Q: How does a nanobody grip a surface where an acidic side chain sits among greasy helix residues, beside an exposed strand edge? Covering the hydrophobic parts is favorable, but burying a charge is costly unless it finds partners. The target is a DUF4160 domain-containing protein from Coriobacteriaceae.

Target sequence: MLGRHRGNKPRLFLFQGFAIFFWTGEDGELVHVHVAKGRPTVGATKIWLTRNGGCVLASNGSKLCKKDLANVMDFVLANHAEICDRWKAYFHGDISFYK

Starting nanobody, numbered sequentially rather than by an antibody scheme: QVQLVESGGALVQPGGSLRLSCAASGRISGINQVRWYRQAPGKEREWVAYIQWDGDFKLYEDSVKGRFTISRDDARNTVYLQMNSLKPEDTAVYYCAASKLEGIEMYIYWGQGTQVTVSS

Structure prediction before any mutation:
């Protein structure tokens, strides 16, 4: 992996101090976002998007409390279409959903 | 699980007012937010406003600020959208949607829609 990928981890959104993003090496995976406090970090909270417009918590590595998690997951629902569009554009392929 | 029924859509003149209702029933405990969306003919569905189910936080899309007001009647489990100073570009099917966190999944439930037509 070349070091030039450092600049390819931009935030999709900044929401209430949480960075919502995906990593450049995730082509072929089920569509998802990561959520971290402040800056993108390894092991951050992971949320799968579902085909019907919802989302599912995969892991909570950023240790968001229940209220913050619900608010972030609602934000993901509100931006579901845009997240999917950005995923397709970035990874140049068909999108697959957790469910 | 959660059922939403919109009502109140009608034909009105420009400058007129309508109040839409979104009545929630079923397993409504755990609803996080209720939102209004609209879809005009030939266009994508767009977000209009939302309200927290168990709080007072509200947010509006810029084109409706100052004209539309979202509110909630807790006794009737009903969310309202008061639409004032209506314009032809507000013509659309209006949908409400509720989000609900159950375990690790945030579900979204949609109503059937109610038609609003603003025309002279």

A: In the starting model, binder N32, R35 and S99 meet that acid, target D74, while the CDR3 loop runs along the strand at target C55 to L57. All structures and outcomes here are computed, from assessments of predicted interfaces, rather than measured.

Q: What does Y107E do in the first round?

A: Binder Y107, in CDR3, only grazes target L77 and K99. The substitution is predicted to strengthen binding and is carried forward. E107 has no lasting partner, while binder F57 gains packing against target F15 and binder I108 leaves target L77. These contacts do not clearly explain the gain.

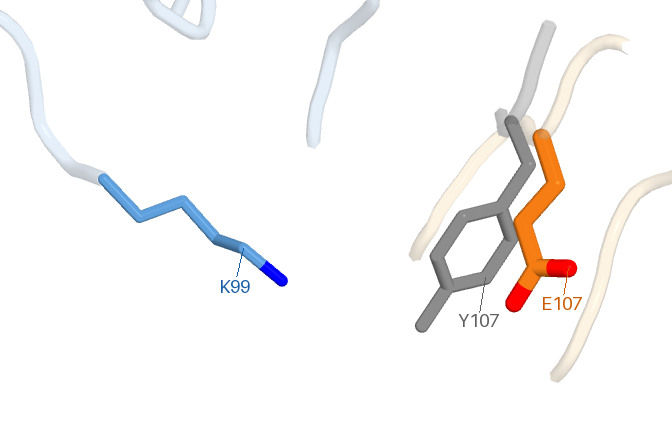
Y107E near target K99, with the old side chain gray, the new one orange and target residues blue. Only one of the repeated predictions is pictured each time, with dashes for its possible hydrogen bonds; the description keeps to bonds found in a majority of the models.

Q: What about adding D54E/F57T/L101V/E105D?

A: In CDR2, D54 has no regular contact and F57 rests against target F15 and Q16. In CDR3, L101 touches target M73, while E105 touches target V56 and forms a salt bridge with target K99. The set is predicted to weaken binding greatly and is dropped. No reliable pose emerges, though shortening three contacting side chains may leave their partners out of reach.

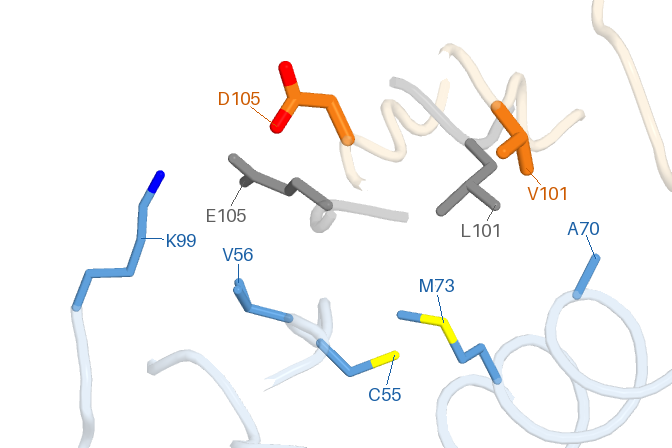
E105D and L101V laid onto the earlier design's pose, near target V56, M73 and K99.

Q: And N32W/L101I/E105V/M106F?

A: N32, in CDR1, hydrogen-bonds to target D74 and the backbone of target A70. M106, in CDR3, pairs its backbone with target C55 and lies against target A70, M73, D74 and L77. L101 and E105 sit as before. This round is predicted to destabilize the complex severely, leaving the binder's placement uncertain. Crowding by the aromatic rings and removal of the E105 charge are both possible causes.

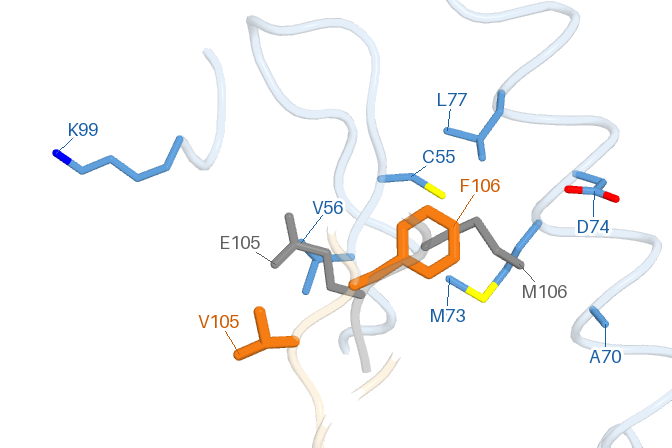
M106F and E105V beside target C55, V56, M73, L77 and K99.

Q: What happens with N32Q alone?

A: It lengthens the amide side chain that bonds to target A70 and D74 by one carbon. That is predicted to be highly damaging, so N32 stays. There is no trustworthy pose to inspect, but the longer amide may miss those hydrogen bonds in these surroundings.

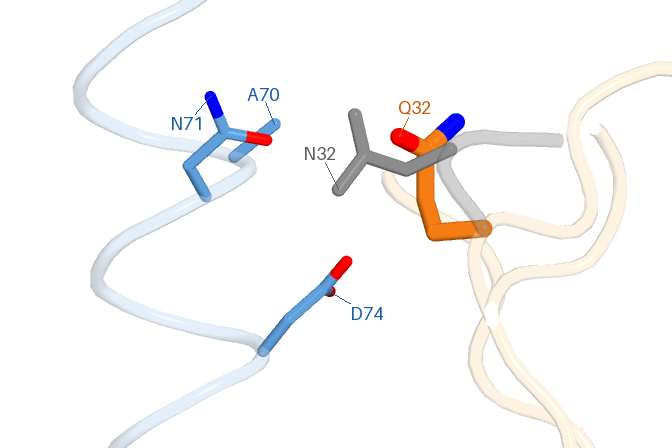
N32Q with target A70, N71 and D74.

Q: How does D56S fare?

A: Binder D56, in CDR2, has no consistent target contact. Serine is predicted to be tolerated, with essentially no change, and is not kept. It finds no partner either, and binder F57 loses its packing with target F15.

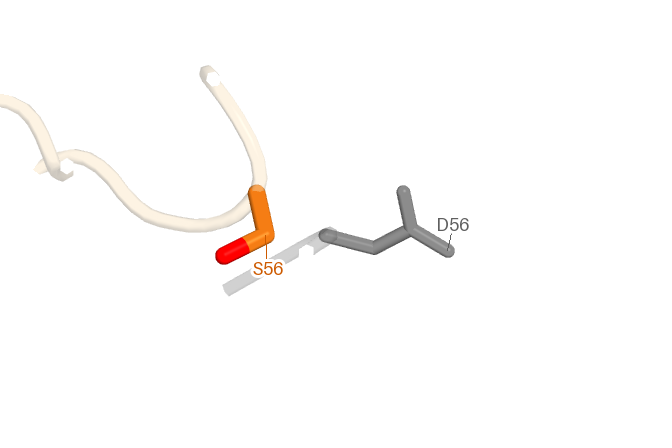
D56S, with no target residue close enough to be drawn.

Q: What comes of N32Q/Q33S/Y50D/I108L?

A: N32 bonds to target A70 and D74, and its neighbor Q33 leans on that same acid. Y50 in CDR2 brushes target F15, and I108 in CDR3 has no stable contact. The modelled interface improves, making this the best design so far.

Q32 now lies against target A70 and D74 and hydrogen-bonds to target N71. S33 hydrogen-bonds to target D74, L108 reaches target L77, and L101 adds target A70. D50, however, brings a like charge near target D74. Since N32Q alone is damaging, its companions evidently matter. Perhaps the small serine makes room for glutamine, but no single substitution can take the credit.

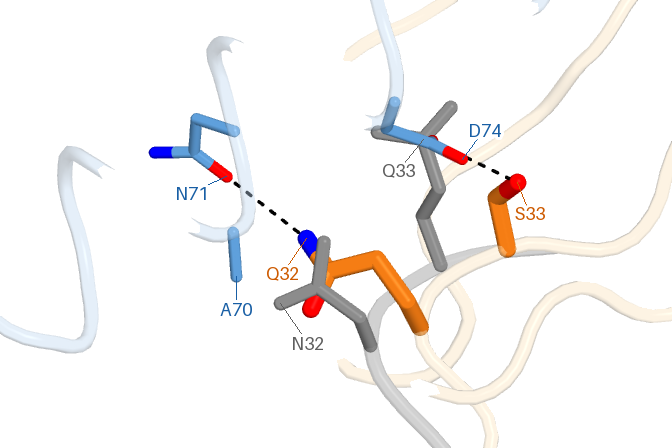
N32Q and Q33S with target A70, N71 and D74.

Q: From there, what does M106V do?

A: M106 still links target C55 with the helix face at target A70, M73, D74 and L77. Valine is predicted to diminish binding sharply, so methionine stays. No dependable pose results. A short side chain that branches near the backbone probably cannot span the distance from strand to helix.

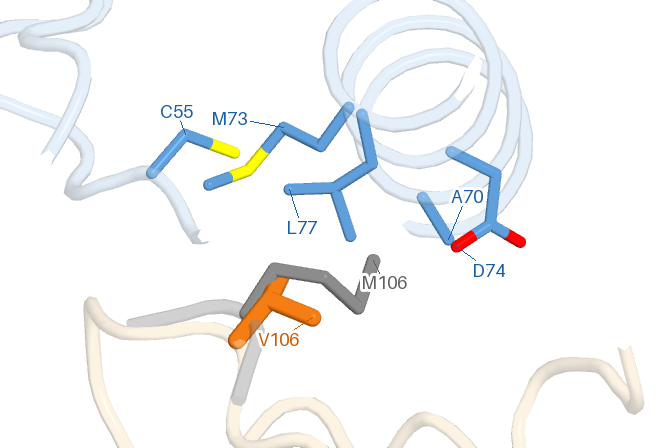
M106V with target C55, A70, M73, D74 and L77.

Q: What about D56S on this background?

A: D56 again lacks a steady partner. This time the substitution is predicted to boost binding, and it joins the best design so far. S56 only skims target K67, but binder D54 gains a salt bridge to that lysine, and F57 gains packing with target N71. Binder Q52 moves its hydrogen bond from target N71 to D74, while R35 loses touch with target L77. The benefit seems to come from CDR2 resettling, which may require the substitutions adopted since the earlier attempt.

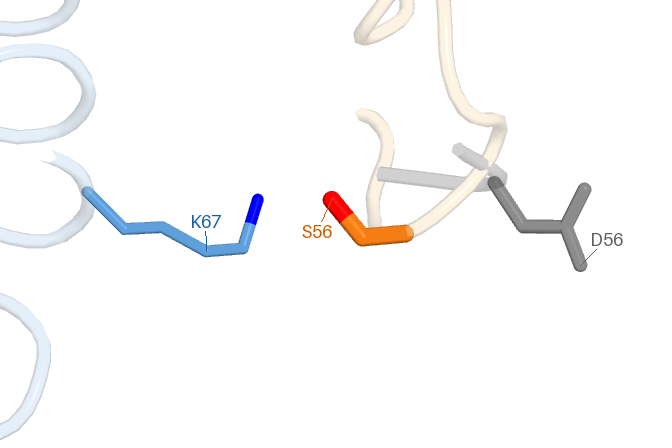
D56S beside target K67.

Q: How does Q32N/F57N/I104L/L108Y compare?

A: Q32 contacts target A70, N71 and D74, F57 covers target F15 and N71, and L108 meets target L77. I104, in CDR3, touches target V56 and pairs its backbone with target L57. The modelled interface deteriorates, and the set is discarded.

N32 still bonds to the helix, L104 shifts its packing to target L57, and Y108 retains target L77. But N57 merely grazes target Q16, binder R35 loses its bond to the backbone of target D74, and framework W47 leaves target A78. Lost aromatic packing is a plausible contributor.

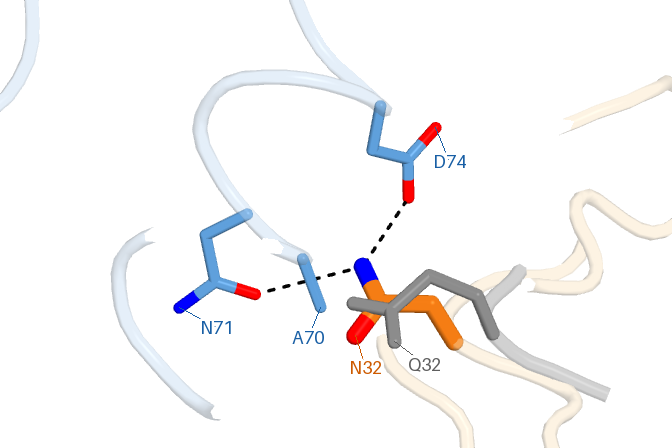
Q32N with target A70, N71 and D74.

Q: And I104L by itself?

A: This replaces the isoleucine against target V56 with its isomer. It is predicted to be tolerated without real gain, so I104 remains. Leucine packs against target L57 instead and preserves the backbone hydrogen bond to it. That bond may matter more than the side chain's branching, and I104L alone does not account for the previous round's decline.

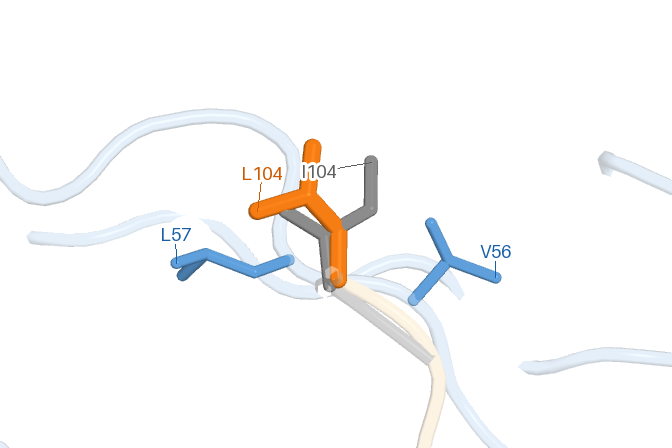
I104L beside target V56 and L57.

Q: What is the effect of S33Y/D50N/I104F/M106Y?

A: S33 bonds to target D74, D50 sits near that acid, I104 lies along the target strand, and M106 reaches the helix. Together the substitutions are predicted to be very damaging, and the binder cannot be placed with confidence. Three new aromatic rings may overfill the interface, though their effects cannot be separated.

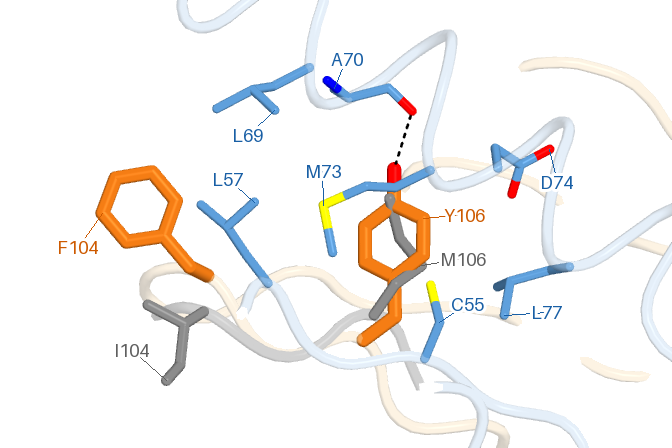
M106Y and I104F near target C55, L57, M73, D74 and L77.

Q: What about R35K/F57Q/I104Y/M106F?

A: R35, in CDR1, forms a salt bridge with target D74 and hydrogen-bonds to its backbone. F57 covers target F15 and N71, while I104 and M106 hold the strand edge. The combination is predicted to weaken binding substantially and is rejected.

Yet K35 keeps both interactions, Q57 touches target F15 and bonds to target Q16, and Y104 and F106 retain the backbone pairing, with F106 still on the helix. Elsewhere, binder D54, L59 and L101 lose target K67, F15 and M73, respectively. The bulkier CDR3 may shift the nanobody enough to loosen other contacts.

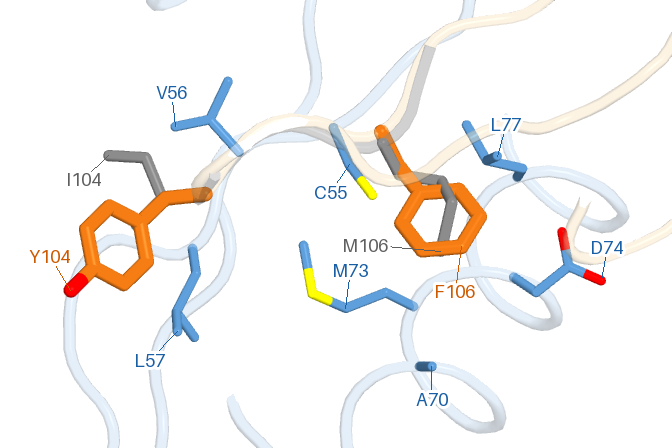
M106F and I104Y with target C55, V56, L57, M73 and L77.

Q: How does Q32Y/D50N/M106L/L108I turn out?

A: Q32 and M106 lie against target A70 and D74, D50 is near target D74, and L108 touches target L77. This round is predicted to destabilize the complex markedly, so none of it is kept. Y32 hydrogen-bonds to target N71 and N50 to target D74, but L106 misses target A70 and I108 moves to target N52 and G53. Binder Q52, D54 and F57 also lose the contacts gained with D56S. Attractive new hydrogen bonds apparently cannot offset a poorer overall fit.

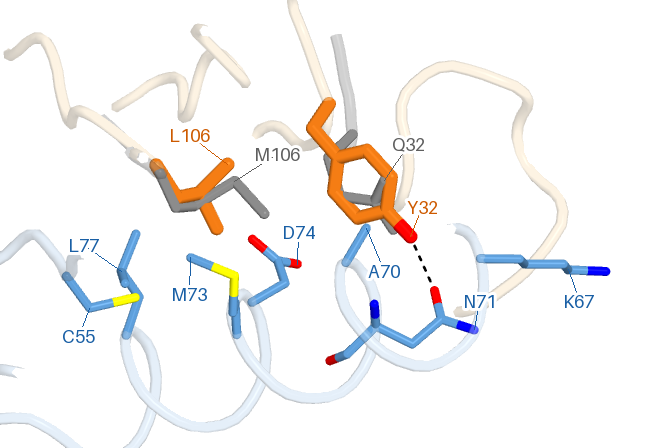
M106L and Q32Y with target C55, A70, N71, D74 and L77.

Q: What does D50L do?

A: Binder D50 holds a negative charge close to target D74. Leucine is predicted to diminish binding, and aspartate stays. L50 makes only glancing contact with target D74 and A78, while Q32 and M106 both lose their packing against target D74. Aspartate may help organize this polar cluster despite the apparent repulsion.

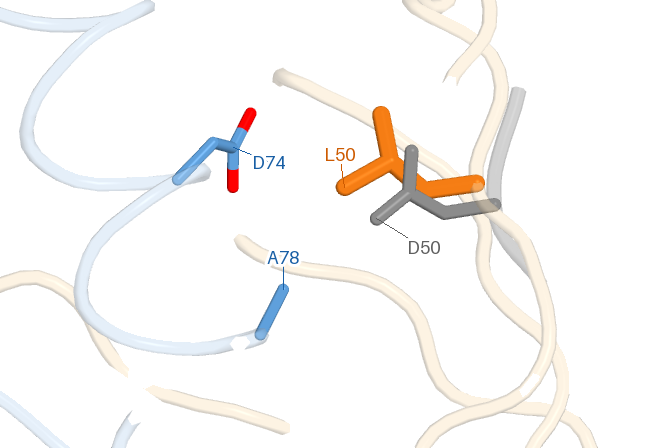
D50L near target D74 and A78.

Q: And S29P/S33R/G55N/L101Y?

A: S29 in CDR1 and G55 in CDR2 have no persistent contacts. S33 bonds to target D74, and L101 rests on target A70 and M73. The set is predicted to be severely damaging and gives no convincing pose. Arginine could complement the acid, but it and tyrosine may be too large here, and the other substitutions could reshape their loops.

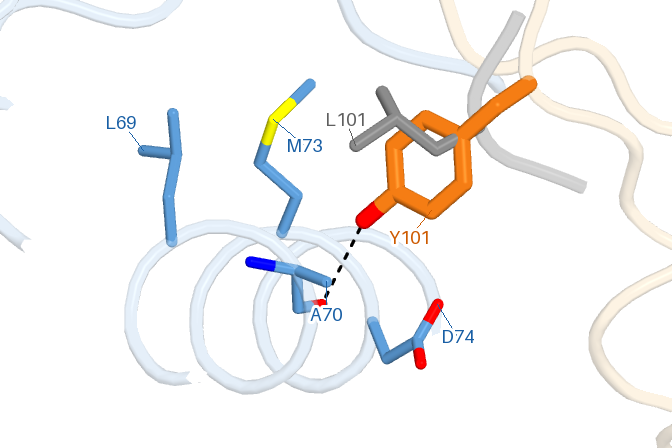
L101Y near target L69, A70, M73 and D74.

Q: What happens with R35W?

A: R35 engages both the charge and the backbone of target D74. With tryptophan, the modelled interface deteriorates badly. W35 lies against target L77 and A78, but both arginine interactions vanish, W47 loses target A78, and binder Q52 loses its bond to target D74. Hydrophobic contact seems a poor replacement for a countercharge beside a covered acid.

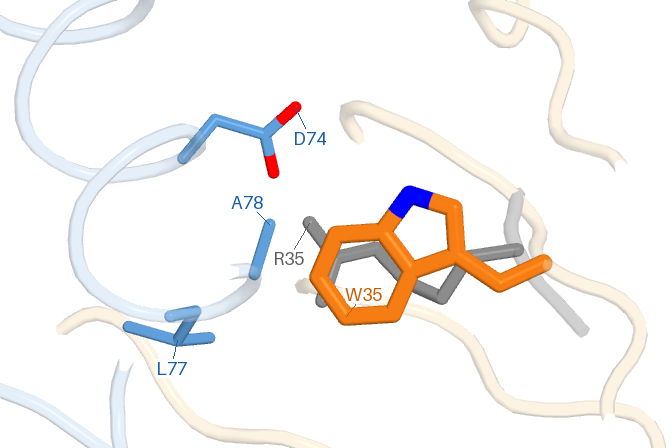
R35W with target D74, L77 and A78.

Q: Which design is best overall?

A: The one carrying N32Q/Q33S/Y50D/D56S/Y107E/I108L, which together are predicted to strengthen binding greatly over the start.

Its sequence: QVQLVESGGALVQPGGSLRLSCAASGRISGIQSVRWYRQAPGKEREWVADIQWDGSFKLYEDSVKGRFTISRDDARNTVYLQMNSLKPEDTAVYYCAASKLEGIEMELYWGQGTQVTVSS

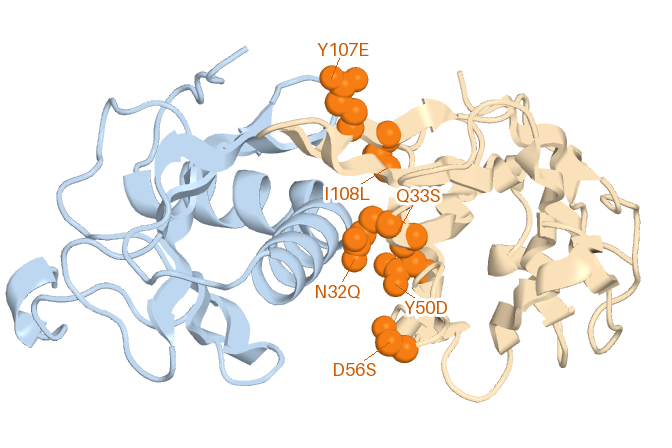
The whole final complex, with the target pale blue, the binder pale orange and side chains that differ from the start as orange spheres.

Q: So what does this target want from a binder?

A: The predictions favor surrounding target D74 with a positive charge, binder R35, and hydrogen-bond donors, S33, Q52 and S99. They also favor CDR3 backbone pairing with target C55 and L57, with isoleucine or leucine at binder position 104 and a long, flexible methionine at 106. Binder W47, F57, L59, L101 and L108 supply hydrophobic packing, while the acids D54 and E105 meet target K67 and K99.

Q32 and S56 are favored only in suitable company. The clearest things to avoid are valine at 106, tryptophan at 35 and, less severely, leucine at 50. Aromatic rings at 32, 33, 101 or 106 also accompany large predicted losses, although that evidence comes only from combined substitutions.